# Reading the interface of a helical minibinder

The starting design is an 84-residue minibinder with three helices, the second of which lies across the strands of its target, a bacterial DUF4252 domain-containing protein.

Starting design: GEEEEEERERRRRRMRRELREARREFRRRVREINREAGGEEGRRRRAELRARFLLYFIARAILLNDDDDLIARLKREAEEYLAQ

Target: MKRTLLIFLLLPFLSFCQTENKSFTFQGLNWGDTETKVKSTIEDLETASNGLTKTTVINNLNAELLLQVNNDALERISYTFTEQHGNENVYIEDLKKVKDLLTKRYGTPAVDELKWNNDLLKNDESRYGMAVSSGHLEYIATWSLPDTYIILNLASDQSKITHTLVYKSIKN

Here is the predicted structure of the unmutated complex.
């Protein structure tokens, strides 16, 4: 009786939440929005060669926002984090803060991995920041929504640490 | 410019190498599952592995900021693994 009542009450609630067709939104934007709509919705965007860009702050981290409109349809939004740290382990703490935010909003990531290209430093966690900057280690986490891939990444490119968050529309 | 295009091409070459390595790793892990589990358990473990590799490949294409053709090709390749 008690367990049956709890299951019954939970089942309708979960069904309504899961069956709601919630489209991804970003600051009032939807996938497929035109460039005109994007410019009118996000203040202070500048046109660059690879899209519409803006310096901003997200989760108390400095970042460059990039919105990419292809064939007059918004299809990719990214943050490139611009924090500079003398202690390379702090980049990993930045990543974890963003991952915690995304996990609270979207749930457990479908992929949440440390990718070792060289495992020399694998047994020394105090050096994982150096492992990232040297290209030995990469962090990657992903969330899959009905209409969106979300990718969080910490890696290096030619010994420069790169920290990015990408929202990409899922094409039918 | 020219430096950005060369950088993109280097990233594409790196991704192709990583794809080949990931395919070998995927095949190795499938062989392990086949030795350890049969029936429904084996099918479930292989399906989970395929889903994780698919998501990983798609994420790599998206991170490289490559065109939609590459993303679609990687998705097709990964779906072929899932179809077995």
């Amino acid at each position: 009786m008690k367990r049956t009542l709890l299951i019954f009450l939970l089942l309708p609630f979960l069904s309504f939440c899961q069956t709601e067709n919630k489209s991804f939104t970003f600051q009032g934007l939807n996938w497929g929005d035109t460039e005109t709509k994007v410019k009118s919705t996000i203040e202070d965007l500048e046109t660059a060669s690879n899209g519409l860009t803006k310096t901003t702050v997200i989760n108390n981290l400095n970042a460059e926002l990039l919105l990419q409109v292809n064939n007059d349809a918004l299809e990719r939004i990214s943050y490139t984090f611009t924090e500079q740290h003398g202690n390379e382990n702090v980049y990993i703490e930045d990543l974890k803060k963003v991952k915690d935010l995304l996990t609270k909003r979207y749930g457990t990531p479908a992929v949440d991995e440390l990718k070792w290209n060289n495992d020399l430093l694998k047994n020394d966690e105090s050096r994982y920041g150096m492992a990232v900057s040297s290209g030995h280690l990469e962090y990657i986490a992903t969330w899959s929504l009905p209409d969106t891939y979300i990718i969080l990444n910490l890696a290096s490119d030619q010994s420069k640490i790169t920290h990015t968050l990408v929202y990409k529309s899922i094409k039918n | 410019g020219e430096e950005e295009e060369e950088e993109r091409e280097r990233r594409r070459r790196r991704m192709r190498r990583e794809l080949r390595e990931a395919r070998r790793e995927f095949r190795r892990r499938v062989r392990e599952i086949n030795r350890e589990a049969g029936g429904e358990e084996g099918r479930r473990r292989r399906a989970e592995l395929r889903a994780r590799f698919l998501l990983y490949f798609i994420a790599r294409a998206i991170l490289l900021n490559d065109d939609d053709d590459l993303i679609a090709r990687l998705k097709r390749e990964a779906e072929e693994y899932l179809a077995q």

On helix 2, binder residues L55, Y56, I58, A59, I62 and L63 rest against a largely hydrophobic patch that includes target V111, I140, Y149 and I151. Salt bridges surround it, including binder R60 with target E138 and binder D68 with target K168 and K171.

All structures and binding effects here are computational predictions, with no experimental measurements behind them. Each round edits the parent sequence, meaning the best binder so far, and is compared with it.

## Round 1

True or false: relative to the parent sequence, Y56->S is predicted to favor binding.

Prediction: False; binding should be about the same. Binder Y56 lies against target K115 and I140, whereas serine only grazes target V111 and E113, and the pose shifts. The aromatic ring seems dispensable here. The edit is not kept.

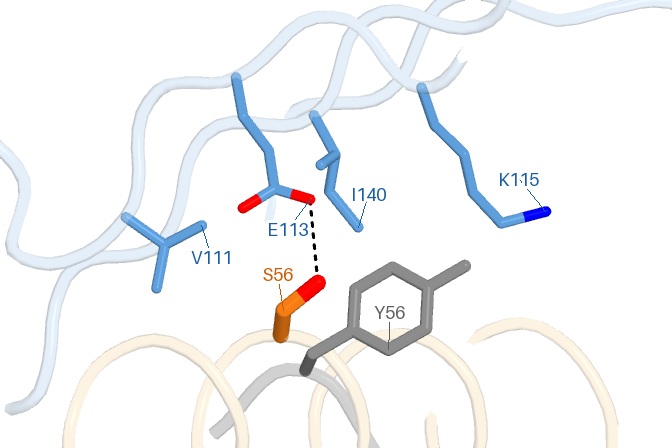
Y56->S near target V111, E113, K115 and I140, with the old side chain gray, the new one orange and target residues blue. These views use one predicted model apiece and draw its polar contacts as dashes; the text follows the consensus of the predictions, so the two can differ.

## Round 2

What happens to predicted affinity when R10->N, L55->Q, I58->V and A59->W are introduced?

Prediction: Affinity falls. Binder Q55 loses leucine's packing against target V111, while W59 spreads from target I151 onto T142 and Y149, and the pose shifts. Binder positions 10 and 58 keep their contacts. Polarity at 55 or bulk at 59 may be responsible, but neither is isolated. The parent sequence stays.

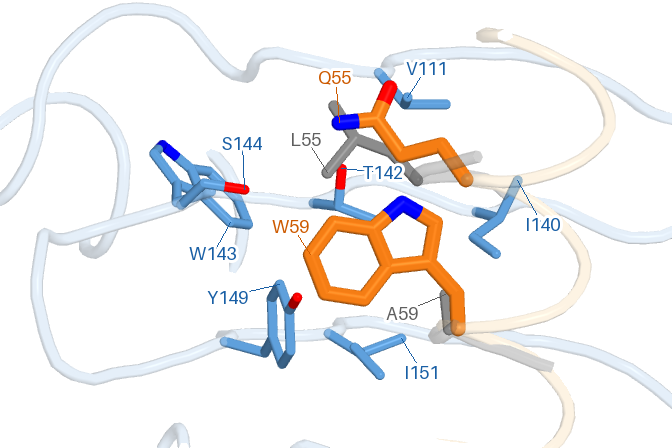
A59->W and L55->Q near target V111, T142, S144, Y149 and I151.

## Round 3

Would you expect D68->K to help this binder engage the target?

Prediction: No, engagement seems unaffected. On helix 3, binder D68 pairs with target K168 and K171 but sits near the like-charged target E75. Lysine gives up both attraction and repulsion, only brushing target N70, while binder K75 gains contacts with target I170. These changes may cancel, and the edit is dropped.

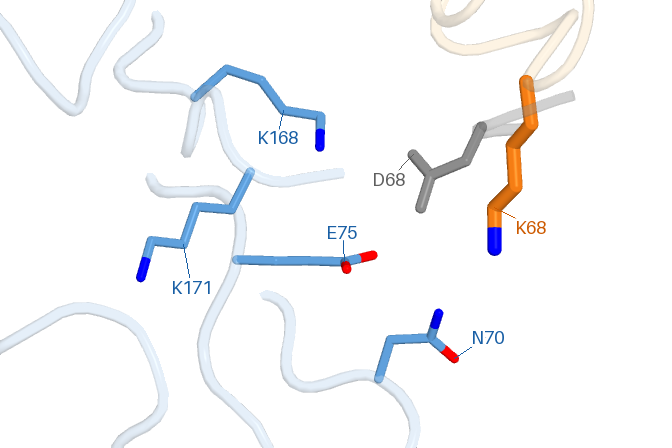
D68->K near target N70, E75, K168 and K171.

## Round 4

Which better describes the modelled Y56->L variant: a stronger binder than the parent sequence, or a weaker one?

Prediction: A stronger binder. Leucine keeps the contact with target I140 and trades target K115 for V111. An aliphatic side chain plausibly fits well between these two hydrophobic residues, even though binder R60 now sits near the positive target K115. Y56->L is carried forward.

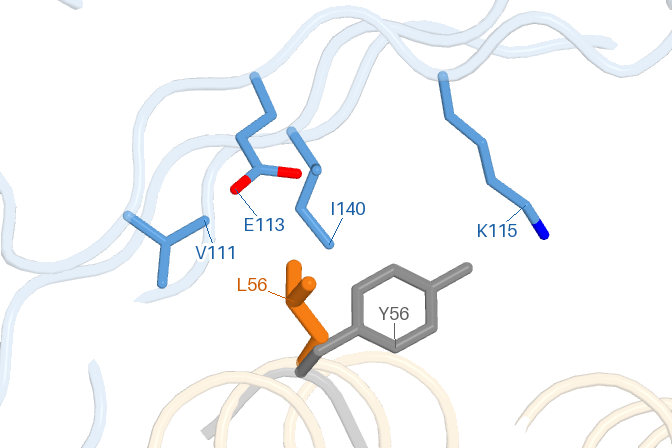
Y56->L near target V111, E113, K115 and I140.

## Round 5

If the I58->V variant were made, would it be expected to lose grip on the target?

Prediction: No, its grip stays about the same. Valine is one carbon smaller than isoleucine but still reaches target Y149 from helix 2, which seems sufficient in this setting. The parent sequence keeps I58.

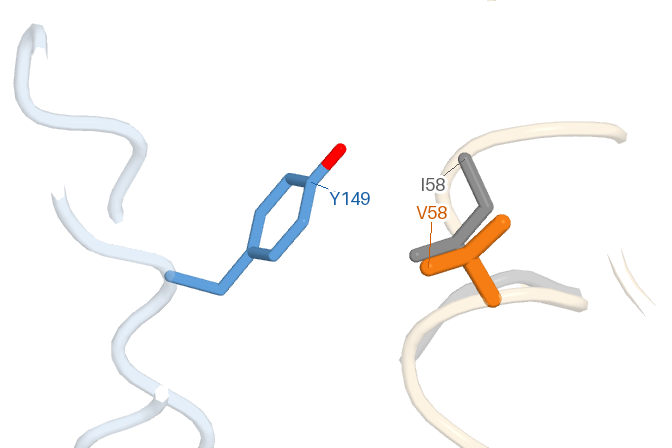
I58->V beside target Y149.

## Round 6

True or false: relative to the parent sequence, R29->E is predicted to favor binding.

Prediction: False; binding should be essentially unaffected. The edit reverses a charge on helix 1, where neither side chain has a stable partner on the target. It is not kept.

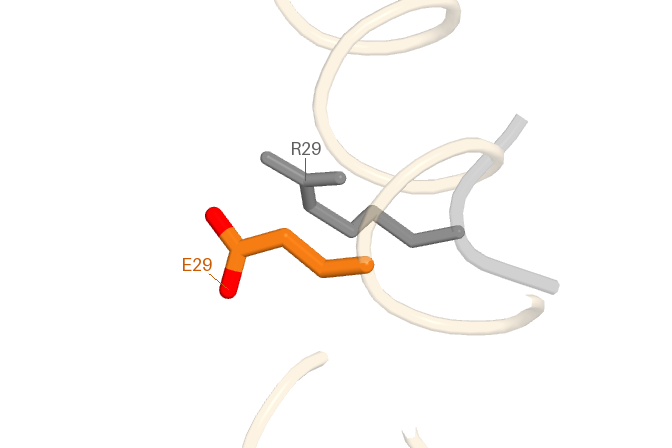
R29->E, with no target residue close enough to draw.

## Round 7

What happens to predicted affinity when Y81->A is introduced into the binder?

Prediction: Affinity rises. The edit removes a large aromatic group from helix 3, yet neither tyrosine nor alanine consistently touches the target, so the contacts do not explain the gain. Y81->A joins Y56->L in the parent sequence.

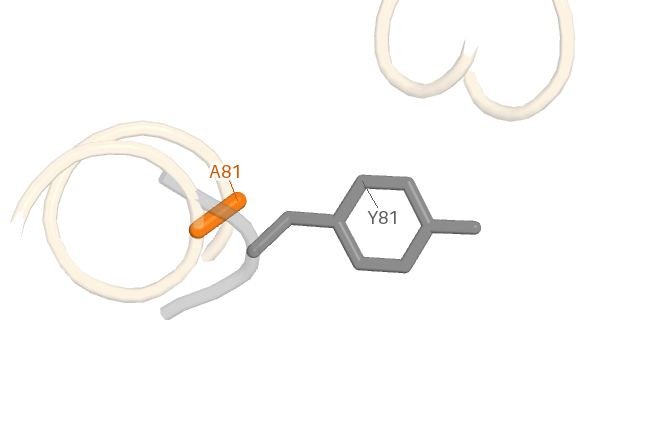
Y81->A, with no target residue close enough to draw.

## Round 8

Would you expect I58->V to help the binder engage the target now that it carries A81?

Prediction: No, it should hinder engagement. Valine still meets target Y149, but binder N65 loses its backbone hydrogen bond to target R76 and simply leans against it. That loss may explain why an edit that was neutral in round 5 is costly in this parent sequence. Binder I58 stays.

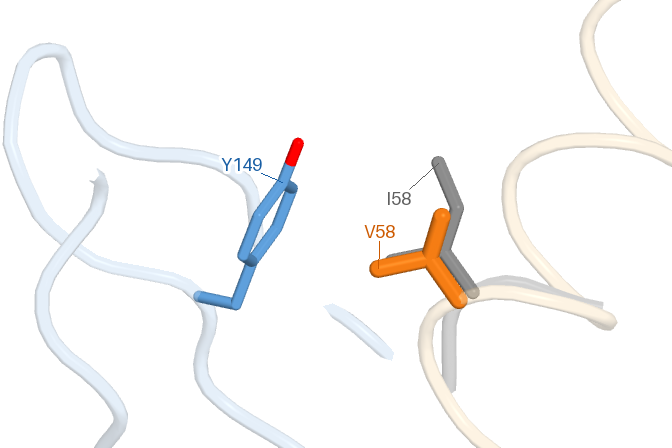
I58->V beside target Y149.

## Round 9

Which better describes the modelled variant with R52->H, L56->R, A59->W and D66->S: a stronger binder than the parent sequence, or a weaker one?

Prediction: A far weaker one. Binder H52 loses the salt bridge to target E113, and binder R56 exchanges hydrophobic packing for a positive charge near target K115. In the loop, binder S66 gives up faint contacts. Binder W59 spreads over target V111, I140, T142 and I151, the pose shifts, and binder L55 comes off V111. Crowding and repulsion could both contribute. None of the edits is kept.

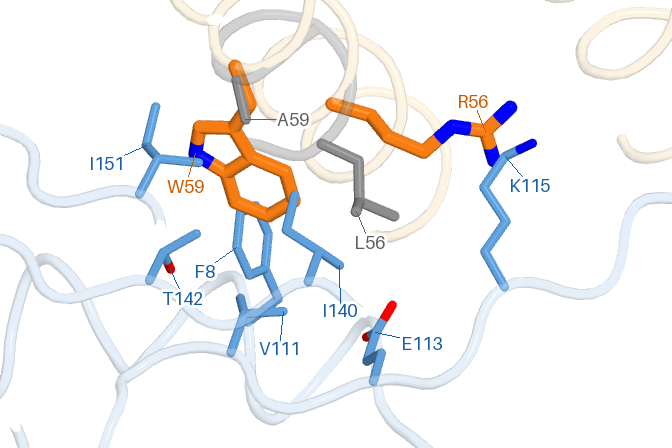
A59->W and L56->R near target V111, K115, I140, T142 and I151.

## Round 10

If the variant with R14->E, L56->Y, L64->A and N65->F were made, would it be expected to lose grip on the target?

Prediction: No, its grip should tighten. Binder positions 14 and 64 have no lasting target contact before or after. Like leucine, the restored tyrosine rests on target V111 and I140, and binder F65 keeps the loop's backbone hydrogen bond to target R76.

The contacts change elsewhere: binder L55 gains packing against target T142, S144 and Y149, while binder R52 loses its salt bridge to target E113. Better burial of L55 may outweigh that loss, though no single edit can take the credit. All four are carried forward.

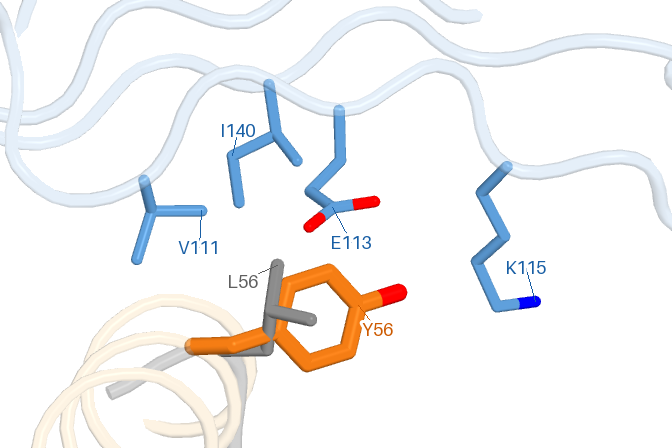
L56->Y near target V111, E113, K115 and I140.

## Round 11

True or false: relative to the parent sequence, E6->R is predicted to favor binding.

Prediction: False; binding should hardly change. Binder position 6 lies early in helix 1, where neither charge holds a contact with the target. The edit is dropped.

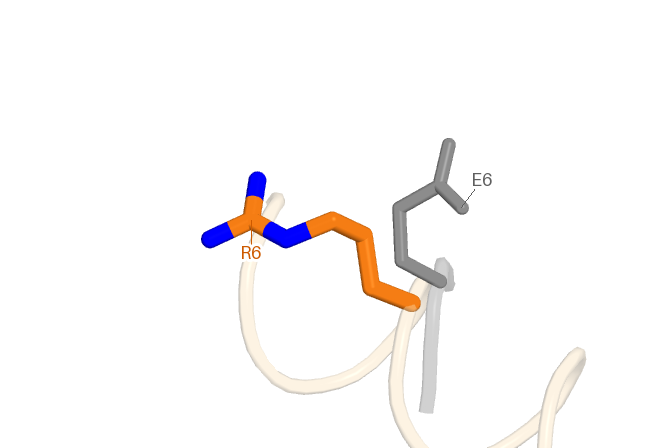
E6->R, with no target residue close enough to draw.

## Round 12

What happens to predicted affinity when A72->E is introduced into the binder?

Prediction: Affinity holds steady. Glutamate adds a negative charge to helix 3 but, like alanine, finds no regular partner on the target. The parent sequence stays.

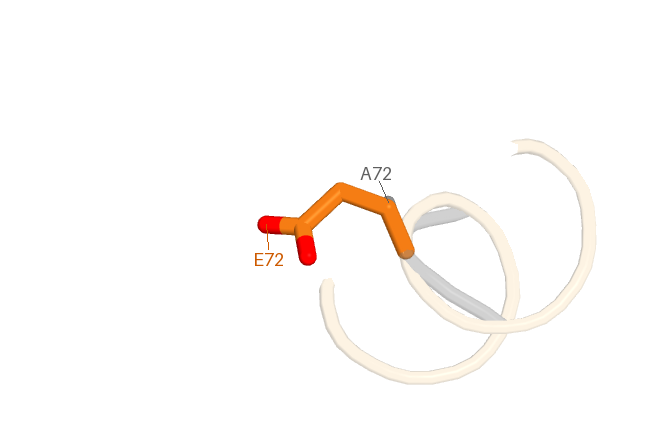
A72->E, with no target residue close enough to draw.

## Round 13

Would you expect R52->V, Y56->L, L63->F and D68->Q to help this binder engage the target?

Prediction: No, they should greatly hinder engagement. The variant cannot be placed reliably, so its contacts are unknown. In the parent sequence, binder R52 only skims the target, while Y56 rests on the hydrophobic patch. Binder L63 fits against target I151 and N153, and binder D68 pairs with target K168. Phenylalanine may crowd the L63 site, but the cause is uncertain. The edits are discarded.

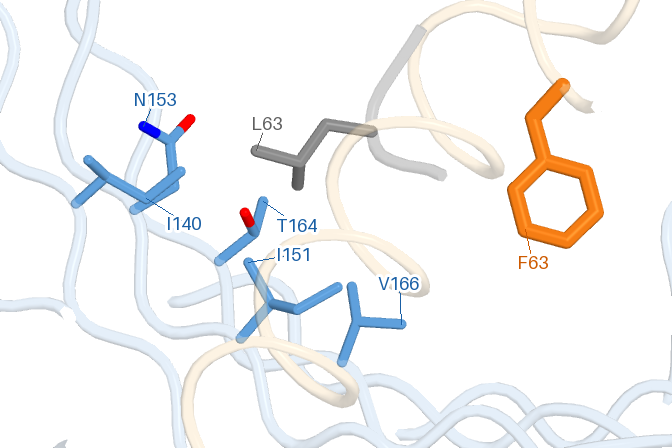
L63->F laid onto the parent sequence's pose, near target I140, I151, N153, T164 and V166.

## Round 14

Which better describes the modelled R43->E variant: a stronger binder than the parent sequence, or a weaker one?

Prediction: Neither; it should bind about equally well. Although binder position 43 belongs to helix 2, neither arginine nor glutamate stays in touch with the target there. The edit is not kept.

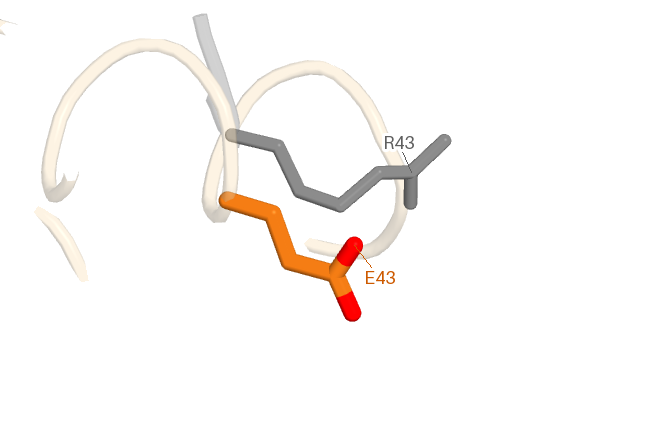
R43->E, with no target residue close enough to draw.

## Round 15

If the variant with E18->D, I58->F, A59->I and D66->L were made, would it be expected to lose grip on the target?

Prediction: Yes, its grip should loosen sharply. No dependable pose emerges, leaving only the old contacts as clues. Binder E18 just grazes target K115, but binder I58 meets target Y149 and binder A59 nestles against target T142 and I151, where larger side chains may not fit. Leucine also cannot reproduce binder D66's hydrogen bond to target Q68 or salt bridge to target R76. The parent sequence stays.

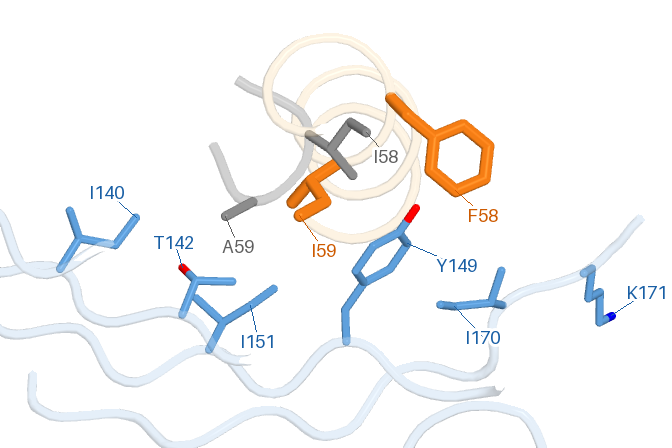
A59->I and I58->F laid onto the parent sequence's pose, near target I140, T142, Y149 and I151.

## Round 16

True or false: relative to the parent sequence, E32->R, F53->A, Y56->F and F65->N are together predicted to favor binding.

Prediction: False; they should strongly disfavor it. Binder F56 keeps target I140 but trades V111 for K115, and binder N65 lacks the backbone hydrogen bond to target R76. Binder L55 also loses its packing against target T142, S144 and Y149. Binder positions 32 and 53 have no lasting target contact, although F53 might support the binder's own fold. The effects cannot be separated, and all four edits are dropped.

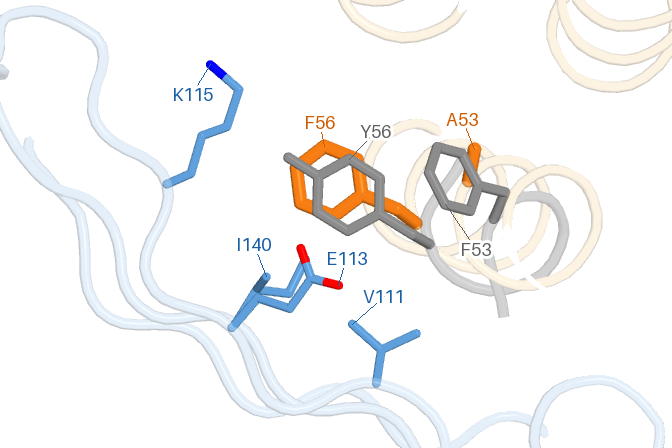
Y56->F and F53->A, shown with target V111, E113, K115 and I140.

## Round 17

What happens to predicted affinity when R29->E is introduced into the current parent sequence?

Prediction: Affinity holds steady. As in round 6, this helix 1 position makes no sustained target contact with either charge. The edit is not kept.

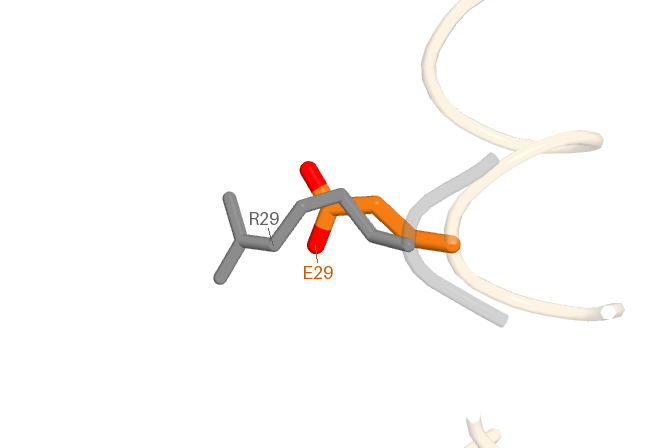
R29->E, with no target residue close enough to draw.

## Round 18

Would you expect E18->Q, L55->Q, R60->Q and K75->R to help this binder engage the target?

Prediction: No, they should hinder engagement. Binder Q55 only brushes the patch that leucine covers, and binder Q60 loses the salt bridge to target E138 along with the repulsion from target K115. Binder positions 18 and 75 remain marginal. Binder R52 regains its salt bridge to target E113, apparently without making up for the losses. The parent sequence stays.

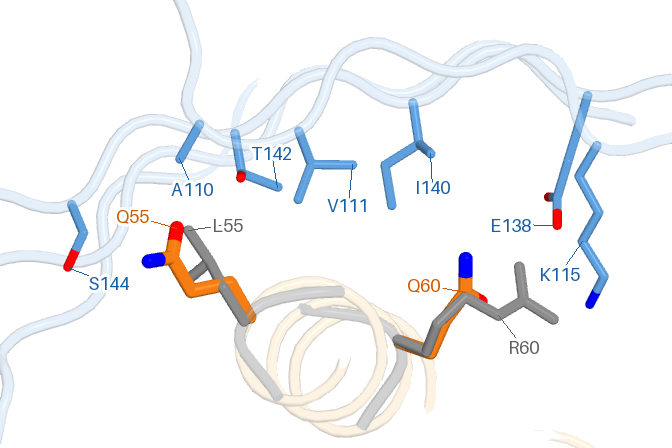
L55->Q and R60->Q near target V111, K115, E138, T142 and S144.

## What this target wants from a binder

The best design comes from round 10: GEEEEEERERRRREMRRELREARREFRRRVREINREAGGEEGRRRRAELRARFLLYFIARAILAFDDDDLIARLKREAEEALAQ

It carries R14->E, L64->A, N65->F and Y81->A, with position 56 back to tyrosine. It is predicted to bind far better than the starting design, and its interface is modelled with confidence.

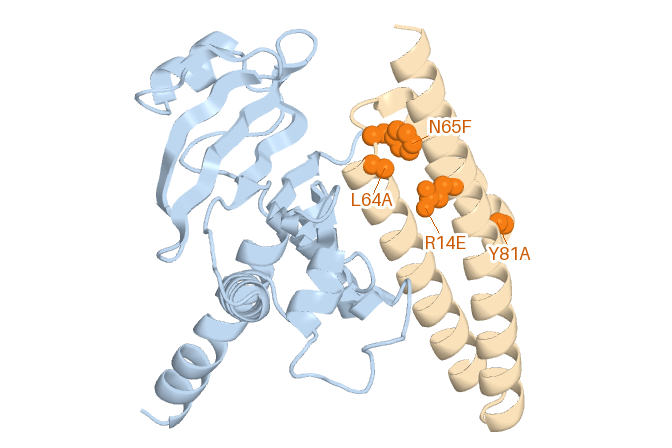
The final complex, with the target pale blue, the binder pale orange and side chains that differ from the start as orange spheres.

The predictions favor a hydrophobic face on helix 2. Binder L55 covers target V111, T142, S144 and Y149, while leucine or tyrosine at binder position 56 spans target V111 and I140. Binder I58 meets target Y149, and the small binder A59 fits against target T142 and I151. Binder I62 and L63 complete the face around target I151.

Polar contacts border this face. Binder I62 and F65 make backbone hydrogen bonds to target R76, and binder R60, D66 and D68 pair with target E138, R76 and K168, respectively, though D68 appears replaceable in the starting design.

The predictions argue against glutamine at binder position 55, arginine at 56, and extra bulk at 58, 59 or 63, with the caution that each appears only alongside other edits. Valine at 58 is neutral at best. Single charge edits away from the interface offer little, yet Y81->A shows that a position with no stable target contact can still improve predicted binding.